The target was PqqA binding protein 2 from *Pseudomonas putida*.

Target sequence: MNLIDRQQALALGRGLRLDWEPRKACHVLLYAGGIIELNASAGWVLELLDGHSTVATVIDRLAQRFPNVPGLEEDVLAFLEVARAKSWIE

Starting minibinder sequence: MKSLEELVAELRRSGGKYSEEQAEAVMAALIEAVRSGELSVEEAEMLFAFLFAFDPEKYREFLERLRRQ

All structures and effects were computed rather than measured, with each outcome drawn from a comparison of predicted interfaces.

## Glu42Asp

The first candidate shortened Glu42, in the binder's third helix, to aspartate. The starting design could not be placed reliably on the target, so its contacts were unknown. Against that design, predicted binding was equivalent, and the substitution was not kept. The placement remained uncertain, but the length of this acidic side chain seemed to matter little.

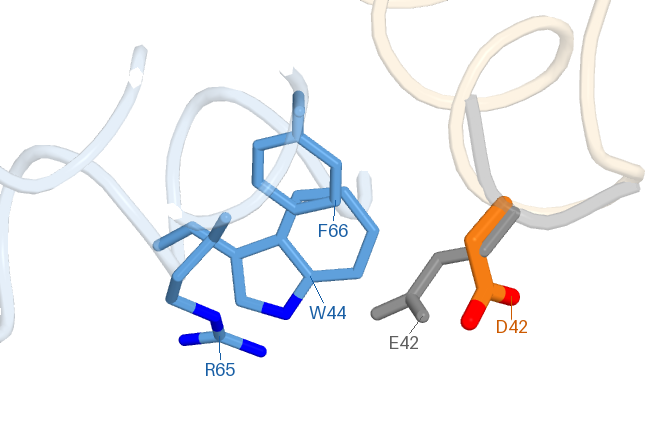
Glu42Asp, with the old side chain in gray, the new one in orange and target residues Trp44, Arg65 and Phe66 in blue. These views use one predicted model apiece and draw its polar contacts as dashes; only those that persist from model to model count as bonds in the text.

## Glu42Phe

The same binder glutamate was next exchanged for phenylalanine. Modelled binding deteriorated relative to the starting design. Since aspartate had been tolerated, the position may have preferred an acidic group to a bulky ring.

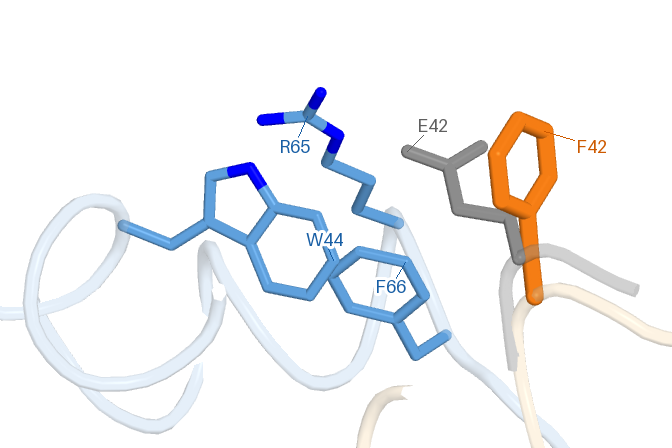
Glu42Phe, shown with target residues Trp44, Arg65 and Phe66.

## Met46Gly

Met46Gly removed a long hydrophobic side chain from the binder's third helix. Weaker binding was computed for this candidate. No contacts could be assigned, but glycine offers little packing surface and tends to destabilize helices, and either effect could have contributed.

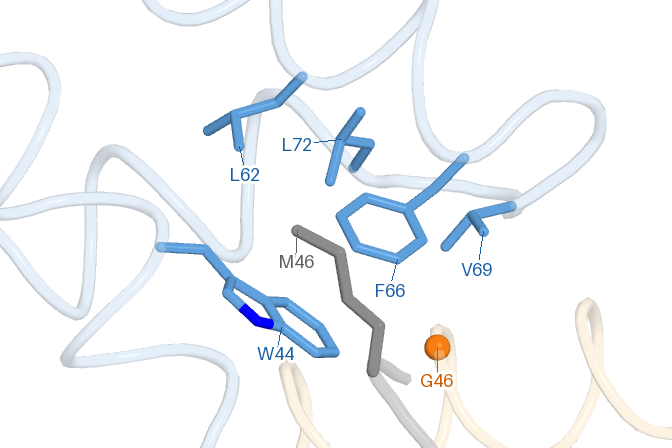
Met46Gly, shown with target residues Trp44, Leu62, Phe66, Val69 and Leu72.

## Glu43Trp

Glu43, also in the third helix, was replaced by tryptophan. Introduced into this binder, the substitution was a predicted setback for binding. The large indole ring may have been hard to accommodate, although the complex was too uncertain to show this.

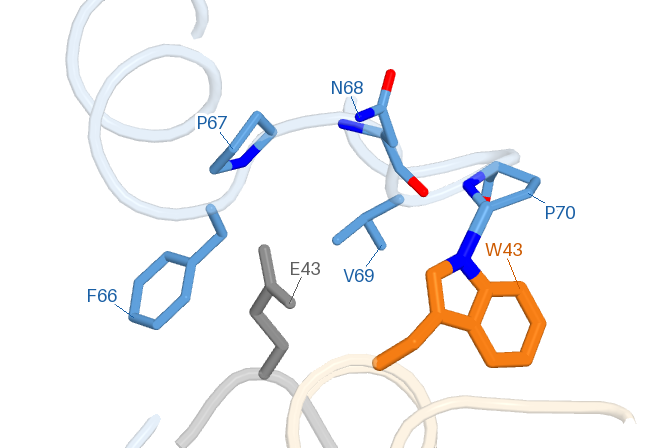
Glu43Trp, shown with the target stretch from Phe66 to Pro70.

## Glu5Val

In the binder's first helix, Glu5Val traded a charged side chain for a small branched one. Binding was expected to be on par with that of the starting design, which remained the best design so far. Val5 made no consistent contact with the target, which probably explained the indifference.

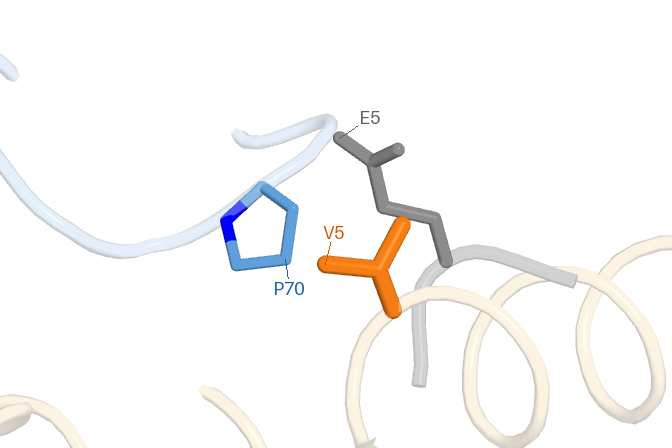
Glu5Val, shown with target residue Pro70.

## Glu43Thr

This candidate replaced binder Glu43 with the smaller, uncharged threonine. In the predictions the substitution appeared neutral, and it was not retained. Its contacts were unresolved, but the result suggested that the negative charge was dispensable here.

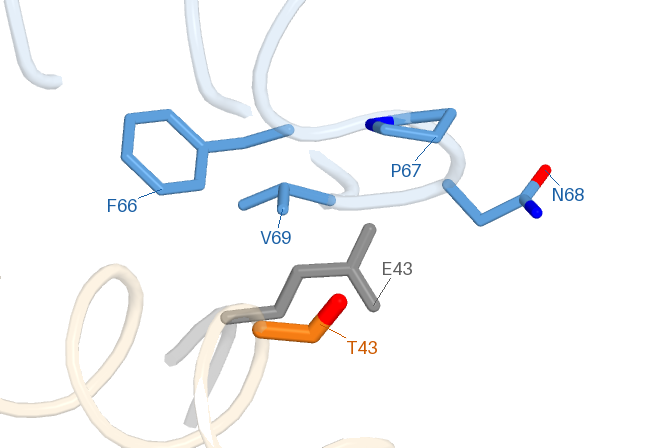
Glu43Thr, shown with target residues Phe66, Pro67, Asn68 and Val69.

## Phe50Asn

Phe50Asn put a small polar amide in place of an aromatic ring in the binder's third helix. Compared with the starting design, predicted binding was worse. Loss of hydrophobic surface was a plausible cause, though neither design had a dependable orientation on the target.

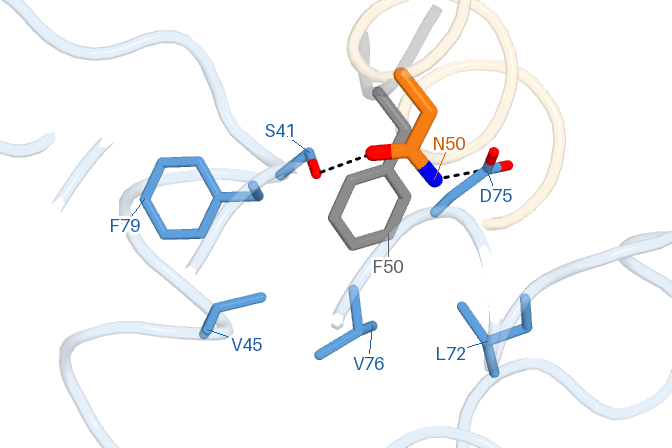
Phe50Asn, shown with target residues Ser41, Val45, Leu72, Asp75, Val76 and Phe79.

## Glu5Ala

Glu5, in the binder's first helix, was trimmed to alanine. Modelled binding held steady, and the starting design stayed in place. Together with the valine result, this implied that the glutamate contributed little.

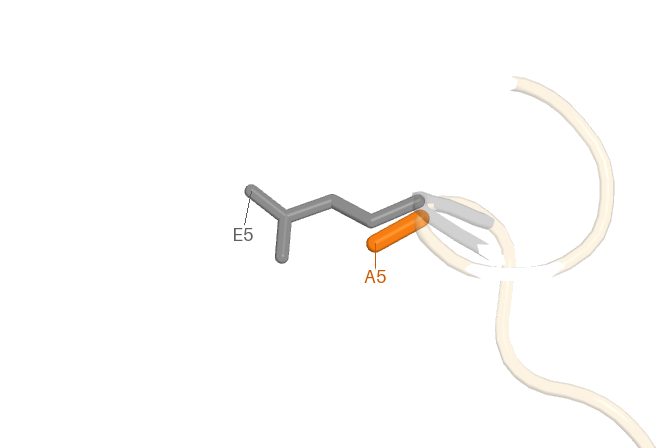
Glu5Ala, with the old binder laid onto the new pose and no target residue near enough to draw.

## Glu43Phe

Binder Glu43 was then changed to phenylalanine. The computation gave weaker binding to the target, again without a trustworthy arrangement of the two chains. Both aromatic residues had been unfavorable whereas threonine was tolerated, pointing to bulk rather than lost charge as the likely problem.

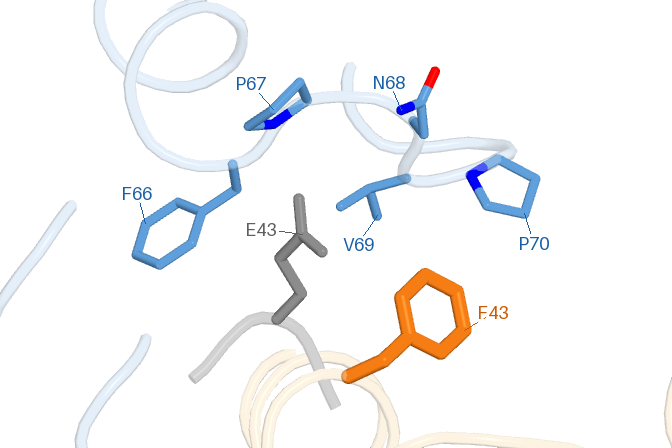
Glu43Phe, shown with the target stretch from Phe66 to Pro70.

## Arg12Tyr

Arg12Tyr replaced a flexible, positively charged side chain in the first helix with a neutral aromatic one. In this binder, the change was predicted to set binding back. Contacts could not be established, but arginine may have supplied a charge interaction that tyrosine could not.

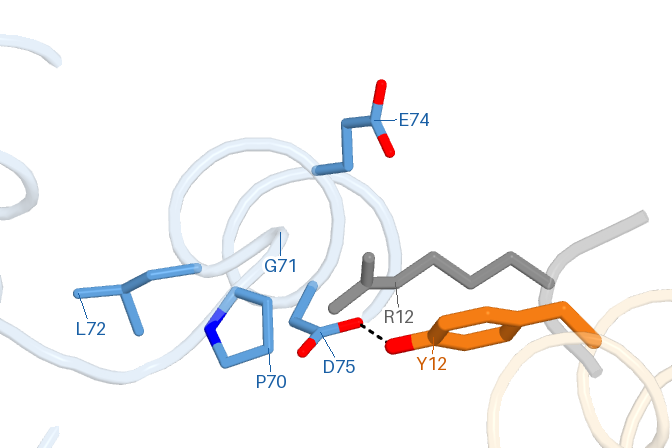
Arg12Tyr, shown with target residues Pro70, Gly71, Leu72, Glu74 and Asp75.

## Glu45Trp

Glu45, in the binder's third helix, was enlarged to tryptophan. Binding of this variant was expected to match that of the starting design, so it was not carried forward. Tolerance of so different a side chain hinted that the position was not tightly enclosed.

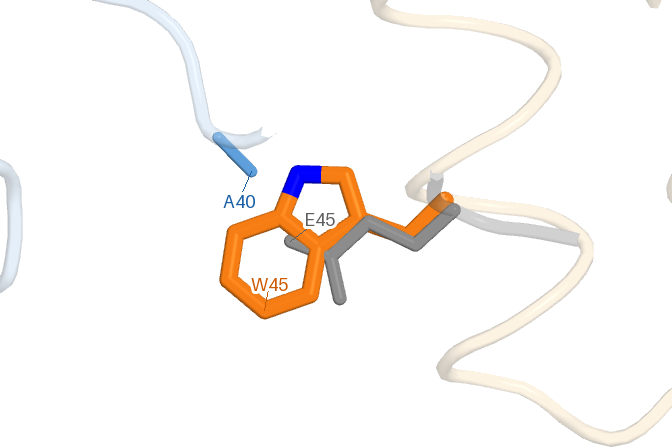
Glu45Trp, shown with target residue Ala40.

## Ala49Gly

Ala49Gly removed a methyl group, whose contacts were unknown, from the binder's third helix. In the predictions it appeared to boost binding, and this candidate became the best design so far. The binder now had a defined position, with the Gly49 backbone hydrogen-bonded to target Asn39 and Ser41. Losing the methyl probably let the backbone approach this junction of loop and helix on the target, outweighing the usual cost of a helical glycine.

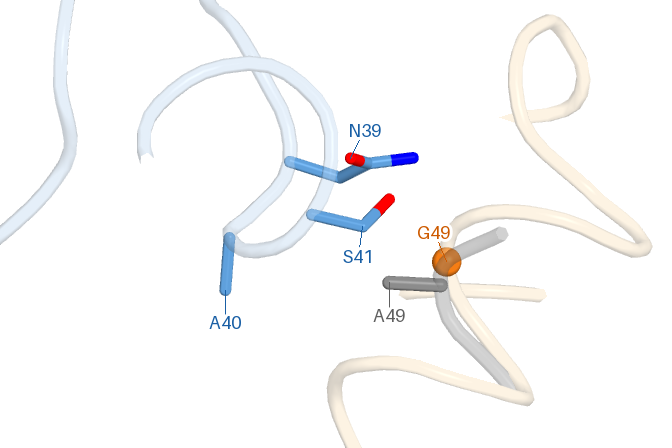
Ala49Gly, shown with target residues Asn39, Ala40 and Ser41.

## Phe54Lys

With Gly49 retained, lysine replaced Phe54, a binder loop residue that had rested against target Val82 and Lys86. Relative to the best design so far, predicted binding was better, and the substitution was kept. Lys54 had no persistent partner on the target, so the contacts did not explain the gain. A charged residue may simply have suited a solvent-exposed loop.

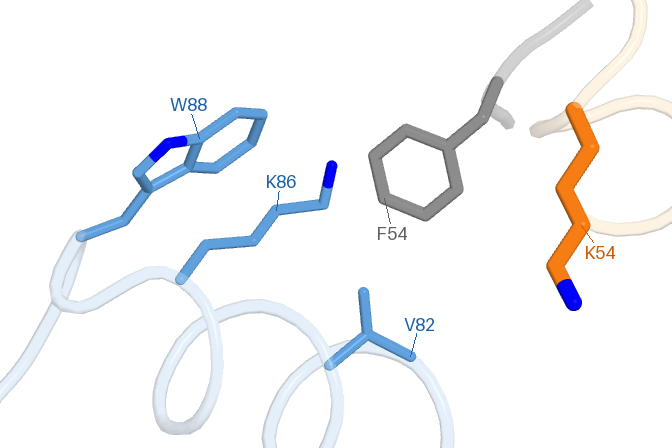
Phe54Lys, shown with target residues Val82, Lys86 and Trp88.

## Ser36Arg

Ser36, which lay in the binder's second helix without lasting target contact, was changed to arginine. Modelled binding held steady against the design carrying Gly49 and Lys54, and serine was retained. Arg36 did not engage the target consistently either. Elsewhere, binder Arg12 gained packing against target Gly71 while binder Glu42 lost contact with target Phe66, shifts that may have been minor or offsetting.

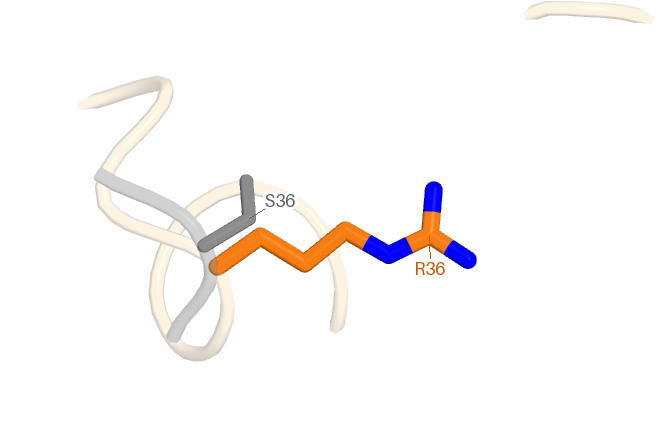
Ser36Arg, with no target residue close enough to be drawn.

## Met46Ile

Isoleucine replaced Met46 in the binder's third helix, where methionine had touched target Ser41, Trp44, Leu62, Phe66 and Leu72. Slightly tighter binding was computed, and the substitution joined Gly49 and Lys54. Ile46 still met target Ser41, Trp44 and Phe66, but exchanged Leu62 and Leu72 for Ala40 and Val69. Binder Glu42 and Glu45 both lost contact with target Trp44, and Glu42 lost its salt bridge to target Arg65. The shorter, less flexible side chain may have fitted this largely hydrophobic patch just well enough to outweigh those losses, providing packing that glycine could not.

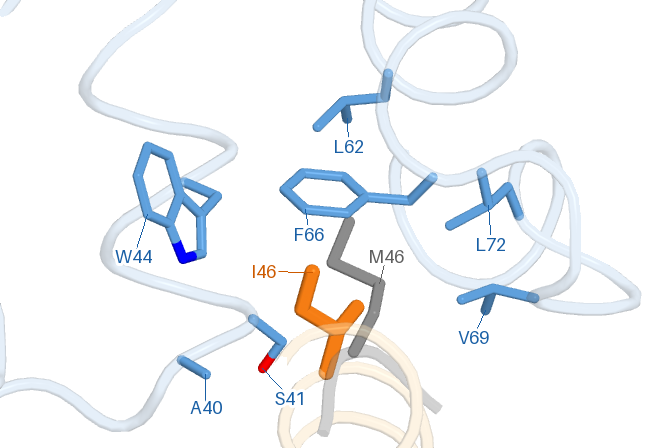
Met46Ile, shown with target residues Ala40, Ser41, Trp44, Leu62, Phe66, Val69 and Leu72.

## The final design and the target's preferences

The best design overall combined Met46Ile, Ala49Gly and Phe54Lys. Its predicted binding was far better than that of the starting design, although its interface was modelled with only moderate confidence.

Final sequence: MKSLEELVAELRRSGGKYSEEQAEAVMAALIEAVRSGELSVEEAEILFGFLFAKDPEKYREFLERLRRQ

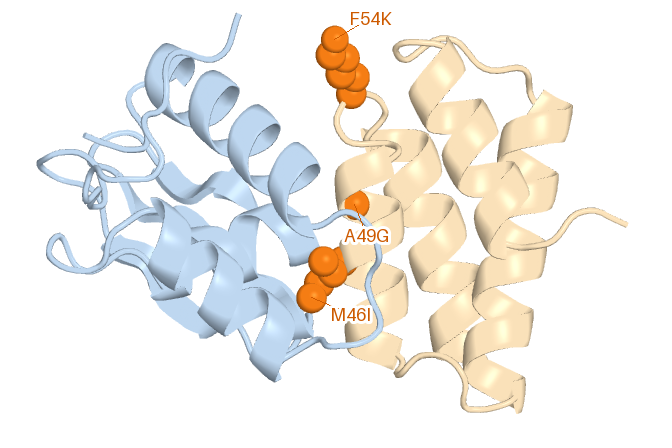
The final complex, with the target in pale blue, the binder in pale orange and the side chains that differ from the start as orange spheres.

The binder's third helix carried most of the modelled interface. Alongside Ile46, Phe50 lay against target Ser41, Val45, Leu72, Asp75 and Val76, and Leu47 against target Val69 and Pro70. Gly49 kept its backbone hydrogen bond to target Asn39. Binder Glu42 and Glu43 touched target Phe66, and Glu43 also hydrogen-bonded to target Asn68. Outside this helix, binder Arg12 formed a salt bridge with target Asp75, while binder Leu39 and Tyr59 met target Asn68 and Asn39, respectively.

The predictions therefore favored a binder with hydrophobic side chains at positions 46 and 50, glycine at 49, an acidic residue at 42, arginine at 12, and lysine over phenylalanine at 54. They were indifferent to the substitutions tried at 5, 36 and 45. In the uncertainly placed starting design, they argued against aromatic residues at 12, 42 and 43, removal of the side chain at 46, and a small polar residue at 50.